# Fitting a minibinder to a phosphoribohydrolase

The target's only tryptophan sits in a loop, next to a glutamate and near a β-strand with an accessible edge. That strand, with the loop and helix flanking it, forms our site on cytokinin riboside 5'-monophosphate phosphoribohydrolase from Methanobacteriaceae. All structures and binding outcomes here are computed, not measured.

Target sequence: MKICLYGAGSKNIAEKYKKEAYELGKEIAKRNHQLVYGGGDTGIMGATSRGVIDNGGKVLGIAPEWMTDYEGLCKDCSRFIHTKTMDDRKTLFLKHSDAFIVAPGGIGTLDEFFEILTLRRLERHDKKIVIFNSHGFYNHLLSMMDFLFNEKVLVDNIYDMFHVANSIDEVFKYLED

Starting binder, 68 residues: SLYFLIDNTEEGIIVYISDVPIDPDDDSLIPLTNEEAIEVMERMLRENAGRMSPGLVDHIEYEIRKAQ

The predicted pose of the binder on its target:
Amino acid sequence: MKICLYGAGSKNIAEKYKKEAYELGKEIAKRNHQLVYGGGDTGIMGATSRGVIDNGGKVLGIAPEWMTDYEGLCKDCSRFIHTKTMDDRKTLFLKHSDAFIVAPGGIGTLDEFFEILTLRRLERHDKKIVIFNSHGFYNHLLSMMDFLFNEKVLVDNIYDMFHVANSIDEVFKYLED
Amino acid sequence: SLYFLIDNTEEGIIVYISDVPIDPDDDSLIPLTNEEAIEVMERMLRENAGRMSPGLVDHIEYEIRKAQ
């Protein structure tokens, strides 16, 4: 399947998250899946794409052509699309992916997560969404979502629309089911 | 800014630049030989000078070197 990864581009993210992201990329390749992602060569994006590429997997990078001024590009992607806009990039992520992994990341990663979750809630797709809770990275996000749920600003079945995985094996158990 | 597609397939190199979105799964996209792809990408750089970010130029130049 084609698996879209959202994750940090920042070089400053802790090594433990990057090590696990590399292993995630390795498993994507070994299980004969393909990676779809934002095209970055650093952080979680870079670690995951390197794990895929080093293990003979295919990678599609998608980024606005002007975004290279803000983050480095992985030139070893087998396939690359440069877009004009972020909106086109987001549309292509959905079009070219069968499932989504939300790996450790910042505001850009959360923007992508909430967009794809909202689109699923609005029945614009039925694709699987997995939060990869590497080393508990998203425990505070999940607590915030519980608060919003208890404040009744989330639909009753919101927790049916994504899965929280605490290990790589759990990610693939859910995605391959 | 411009849309750009590069796809290094077993049948050849698919490479396109456009003012409009490119469907990467379009069956009419033509795989080129390395020599043909180099000529096309060199033409892209010449014909679109001043319309591309430095990062897009660097990517196209990288793909040219890779195809040599």

At the start, the binder's first strand pairs with the target's, with F4, I6 and N8 making backbone hydrogen bonds to target H82, F80 and S78. The binder's second helix lies against target E65, L73 and K75, and its loop residue P24 reaches target H96. Each round edits the running best.

## Round 1: V15F

V15F likely favors complex formation. The position, on the binder's second strand, makes no steady target contact with either side chain, so any effect is presumably indirect. The pose shifts: binder S1 leaves target E65 to hydrogen-bond with D88, binder L2 takes over from Y3 against target K84, and Y3 reaches target L92. Binder I6 stops packing on target F80. The edit is carried forward.

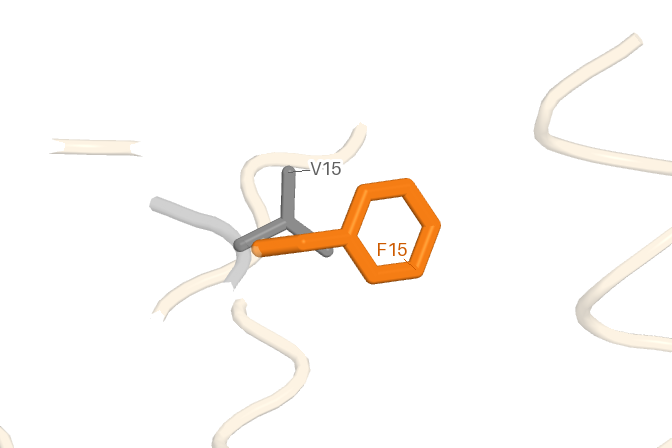
V15F, with no target residue near enough to draw; close-ups show old side chains in gray, new ones in orange and target residues in blue. Throughout, dashed lines are the polar contacts of just the one model drawn; some don't hold up in repeat predictions, and the text doesn't count them.

## Round 2: I13V, I22A, L56A

Introduced into the running best, I13V, I22A and L56A produce a predicted loss in binding. Strand position 13 stays clear of the target. In the loop, A22 keeps its backbone hydrogen bond to target H96 but gives up packing on I81. In the second helix, L56 lay against target W66 and L73, whereas alanine only grazes that region. Lost hydrophobic contact may contribute, though no single edit can be blamed. The set is dropped.

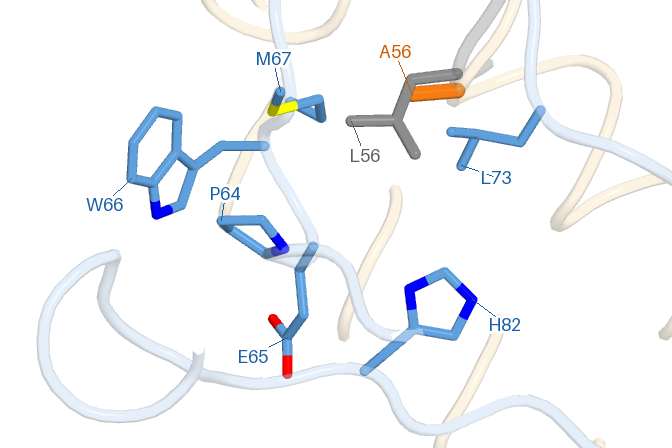
L56A beside target E65, W66, M67 and L73.

## Round 3: M52Y

With M52Y applied, predicted binding is greatly reduced. The binder's loop methionine only brushes target residues E65 to T68, and the tyrosine variant has no reliable pose to inspect. Perhaps a rigid ring cannot fit where a flexible chain does. Methionine stays.

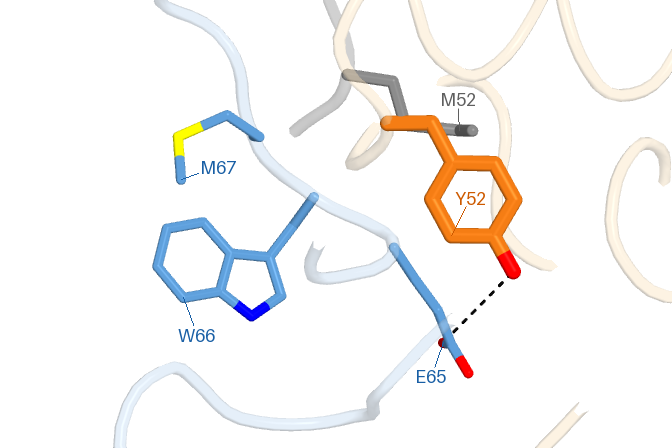
M52Y beside target E65, W66 and M67.

## Round 4: E11D, I22A

The E11D, I22A variant's modelled affinity is far lower than that of the running best. Loop position 11 has no steady target contact before or after. This time A22 loses both the packing on target I81 and the backbone bond to H96, and binder L2 leaves target K84. A loosened loop is plausible, but hardly explains so large a drop. Neither edit is kept.

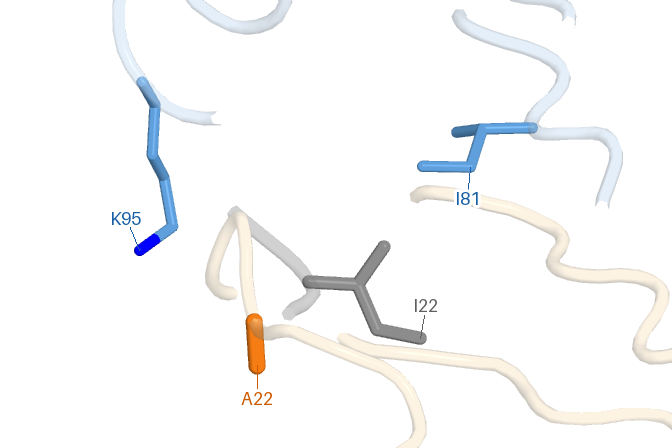
I22A beside target I81 and K95.

## Round 5: P21D, I22A, L56A

Carrying P21D, I22A and L56A, the binder is predicted to outperform the running best. P21 packed on target K95, while D21 hydrogen-bonds to it through the backbone. Both alanines again shed packing, and binder Y3 loses target D88. However, binder V20 now settles against target D88 and T91, and L5 against R79.

Removing proline may let the loop reseat along the target helix. The alanines also appeared in round 2, which points toward P21D, though it is never tested alone. All three edits are carried forward.

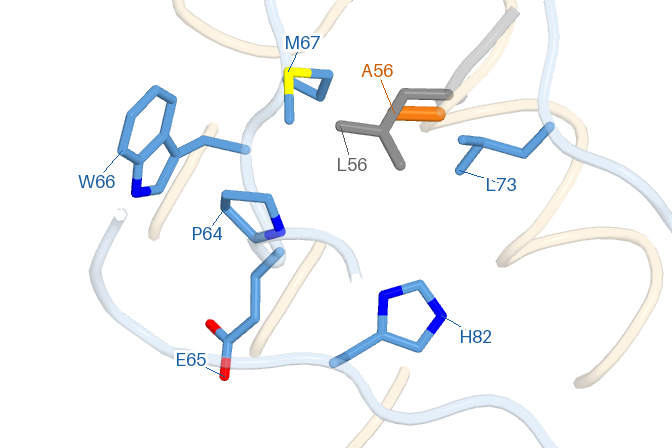
L56A near target E65, W66, M67 and L73.

## Round 6: I6F, D7S, R51K, K66R

Together, I6F, D7S, R51K and K66R likely disfavor complex formation. On the first strand, F6 keeps the backbone pairing and adds packing on target F80, while S7 still touches target R79 but has no charge to complement it. The binder's R51 lay against target W66, and lysine scarcely reaches it, perhaps because it lacks the flat guanidinium that suits an indole. Binder position 66 makes no steady contact. The running best stands.

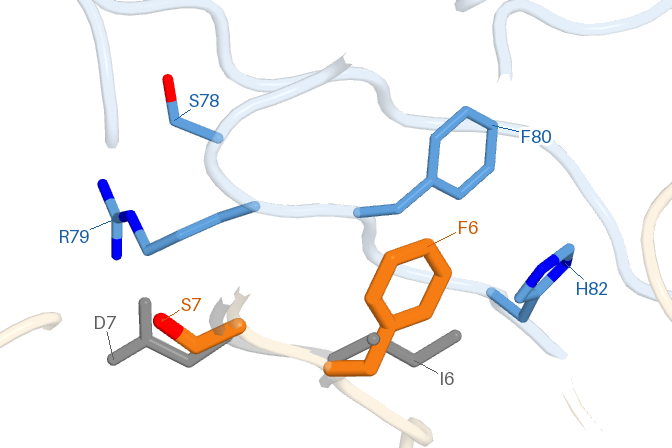
I6F and D7S along target S78, R79, F80 and H82.

## Round 7: E11D, S18G

Introducing E11D and S18G produces a predicted gain in binding. Neither position touches the target steadily, but binder A22 gains a backbone hydrogen bond to target K95. Glycine on the second strand might give the following loop room to adjust. E11D also featured in round 4, so it is evidently tolerable in the present setting. Both edits are kept.

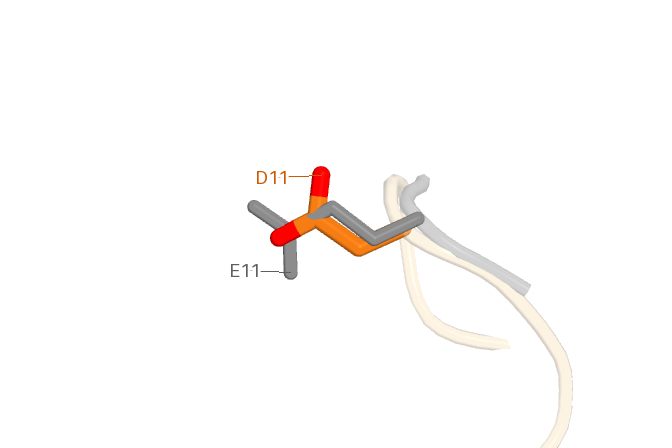
E11D, with no target residue close enough to draw.

## Round 8: R43S

With R43S applied, predicted binding is essentially maintained. This position on the binder's first helix has no steady target contact as either arginine or serine, which fits the neutral result. The edit is not adopted.

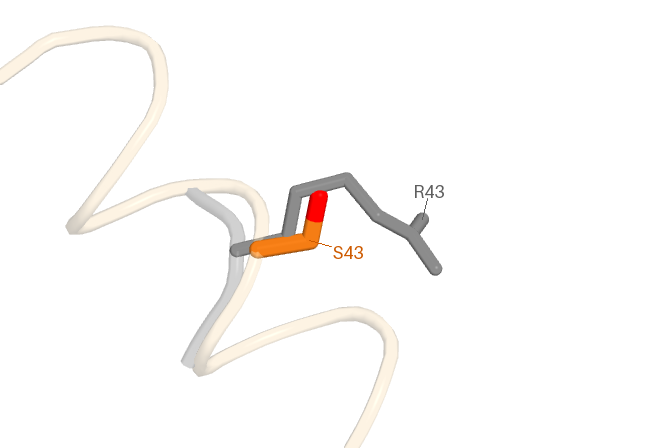
R43S, with no target residue within drawing range.

## Round 9: F4Y, I6F, E47K, Y62H

For the variant with F4Y, I6F, E47K and Y62H, computed affinity is far below that of the running best. Binder F4 and I6 were paired with target H82 and F80, Y62 packed on target K75, and E47 sat near the like-charged target E65. Reversing that charge sounds helpful, but no dependable pose emerges, so the cause cannot be traced. The set is discarded.

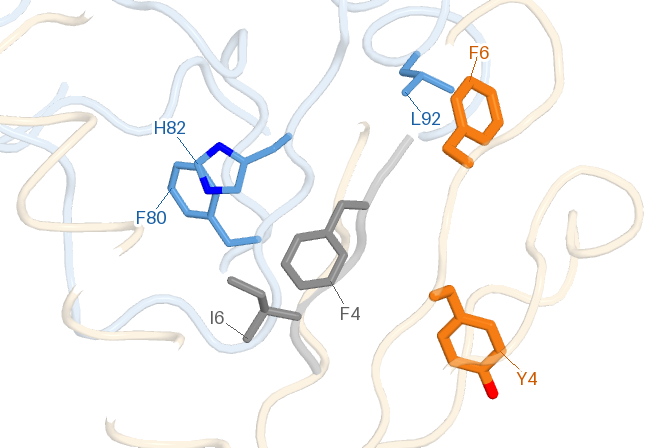
I6F and F4Y, laid onto the earlier design's pose, with target F80, H82 and L92.

## Round 10: I13V, D25S, H59F, E63A

With I13V, D25S, H59F and E63A, the binder is expected to bind better than the running best. Only position 59, on the second helix, contacts the target steadily. Histidine packed on target L73, K75 and F80 and hydrogen-bonded to the C74 backbone. Phenylalanine forfeits that bond but extends the packing to C74 and H82, plausibly suiting this largely nonpolar patch.

Binder D7 and D26 also gain salt bridges to target R79, and M44 replaces F4 in packing on target H82. The credit cannot be divided, and all four edits go forward.

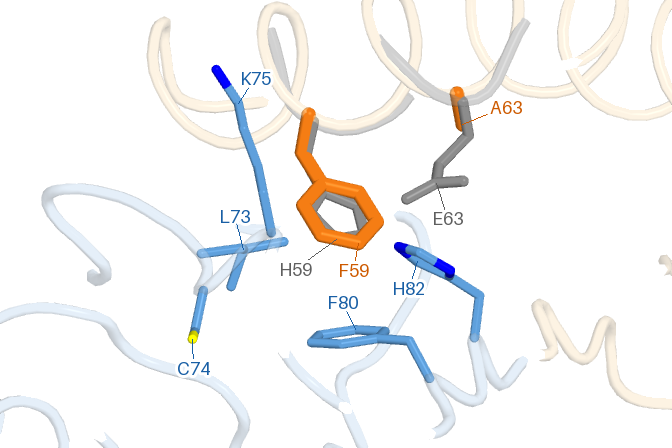
H59F and E63A with target L73, C74, K75, F80 and H82.

## Round 11: R51L, A56G

R51L and A56G likely leave complex formation about unchanged. Leucine packs on target W66 as arginine did, suggesting that covering the ring matters more than charge. G56 only grazes target L73, where alanine contributed little anyway, and binder S53 picks up target Y70. The running best is retained.

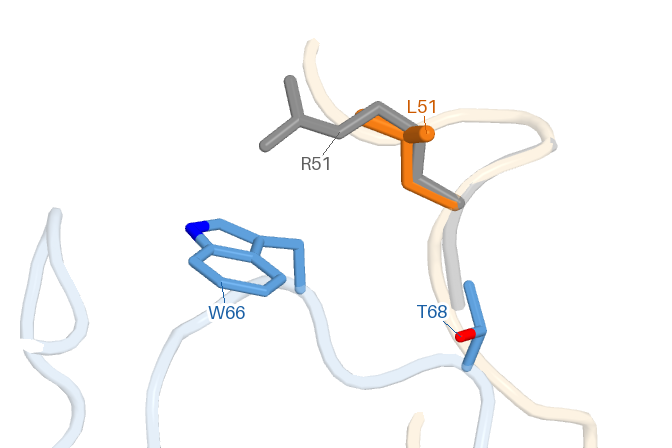
R51L beside target W66 and T68.

## Round 12: L5S, D7E, P24E, R51Q

Added to the running best, L5S, D7E, P24E and R51Q produce a predicted loss in binding. S5 trades packing on target R79 and I81 for a hydrogen bond to R79. Both E7, despite keeping its charge, and binder D26 lose their salt bridges to that arginine. E24 leaves target K95 and H96 to pair with target K2, while Q51 still covers target W66. The new polar contacts seem poor compensation, and the edits are dropped.

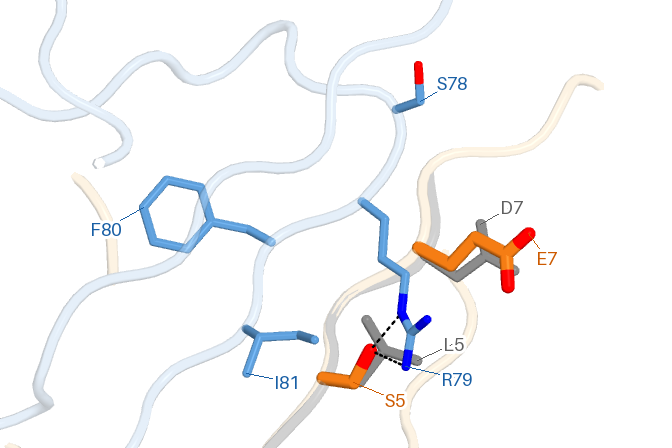
L5S and D7E along target S78, R79, F80 and I81.

## Round 13: Y3Q, L5A, L29F, N48Q

With Y3Q, L5A, L29F and N48Q applied, modelled binding is sharply reduced. Binder Y3 spanned target I81, T83 and L92, but glutamine holds only I81. A5 loses I81, although the loop's new F29 reaches it. In the first helix, Q48 keeps target W66 but loses asparagine's hydrogen bond and packing with E65. Thinner cover on the target strand and the lost bond could both contribute. None is kept.

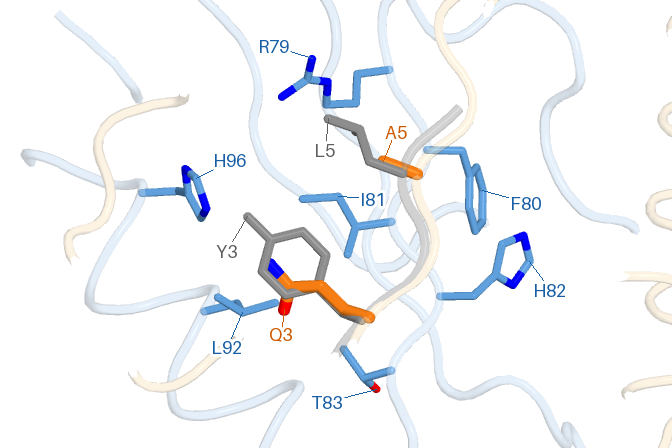
Y3Q and L5A facing target R79, I81, T83 and L92.

## Round 14: S1G, F4Y, D7E, D26G

The S1G, F4Y, D7E, D26G variant has lower predicted affinity than the running best. G1 lacks the hydroxyl of serine, and the hydrogen bond to target D88 goes. Y4 keeps its backbone pairing and adds packing on target E65. Neither E7 nor G26 makes a salt bridge to target R79, and binder A22 loses its bond to target K95. These polar losses probably outweigh the added packing, and the running best stays.

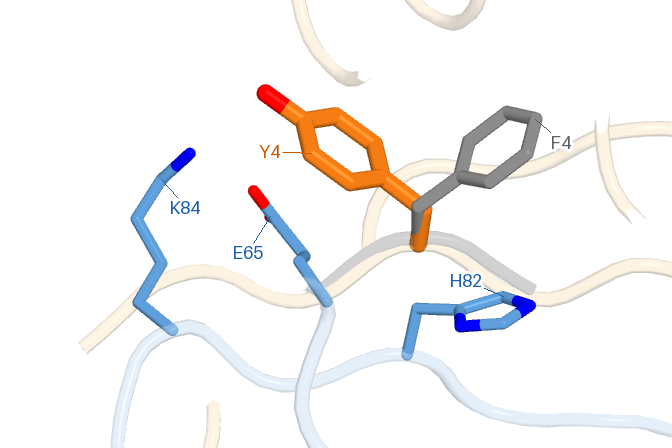
F4Y near target E65, H82 and K84.

## Round 15: D26W, N48I, D58Q, Y62W

Carrying D26W, N48I, D58Q and Y62W, the binder is predicted to fall far short of the running best. W26 packs on target R79 in place of a salt bridge. I48 touches target E65 without hydrogen-bonding, and leaves W66. Q58 loses the salt bridge to target K75, while W62 packs on that lysine as tyrosine did. Nonpolar bulk seems a poor substitute for polar partners at these charged residues. The set is rejected.

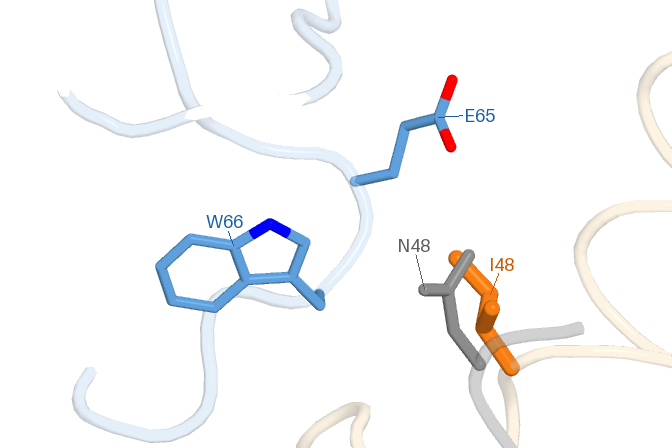
N48I beside target E65 and W66.

## Round 16: F4W, M52L, I60V

F4W, M52L and I60V likely disfavor complex formation strongly. W4 preserves the backbone pairing with target H82, and L52 packs on target W66, which methionine only brushed. The shorter V60, on the second helix, no longer reaches target H82, and binder N48 loses its hydrogen bond to target E65. These modest changes only partly explain the size of the drop. The edits are not kept.

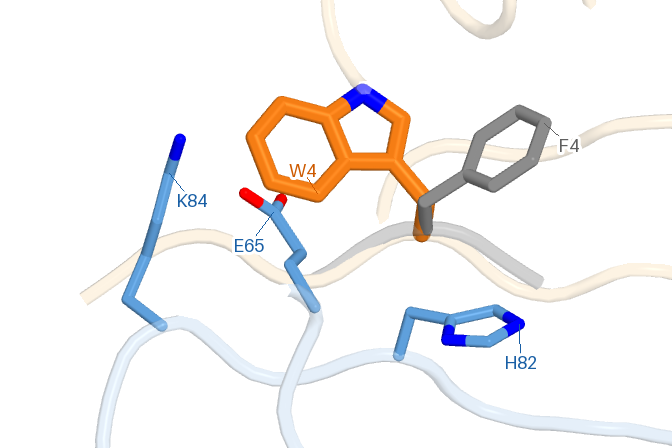
F4W near target E65, H82 and K84.

## The overall best design

The round 10 design is the overall best, predicted to bind far better than the start and with a confidently modelled interface. It carries E11D, I13V, V15F, S18G, P21D, I22A, D25S, L56A, H59F and E63A.

Final binder: SLYFLIDNTEDGVIFYIGDVDADPSDDSLIPLTNEEAIEVMERMLRENAGRMSPGAVDFIEYAIRKAQ

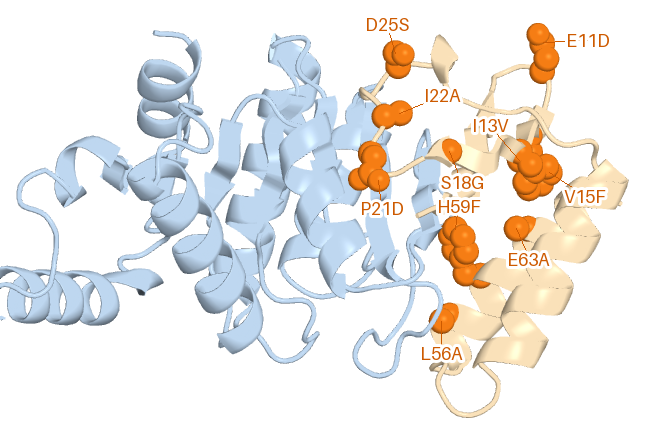
The final complex, with the target in pale blue, the binder in pale orange and side chains that differ from the start as orange spheres.

## What this target wants

The predictions favor a binder strand paired with target S78, F80 and H82. Around it they favor nonpolar cover: binder Y3 and L5 over target I81, V20 against the target helix, F59 on the L73 and F80 patch, and I60 on target H82. The binder loop at 20 to 22 reaches target K95 through its backbone, and position 51 can apparently cover target W66 with arginine or leucine.

The target's charged residues seem to want well-placed polar partners: binder D7 and D26 for R79, D58 for K75, N48 for E65 and S1 for D88. Most of this evidence comes from combined edits, so individual preferences remain inferences.

The predictions argue against tyrosine at binder position 52, and more tentatively against larger rings at 4 and 6, smaller side chains at 3, 5 and 60, and lengthening D7 or N48. Separating binder E47 from target E65 never accompanies a predicted gain. Positions away from the target still deserve attention, since V15F alone improves predicted binding without a steady contact of its own.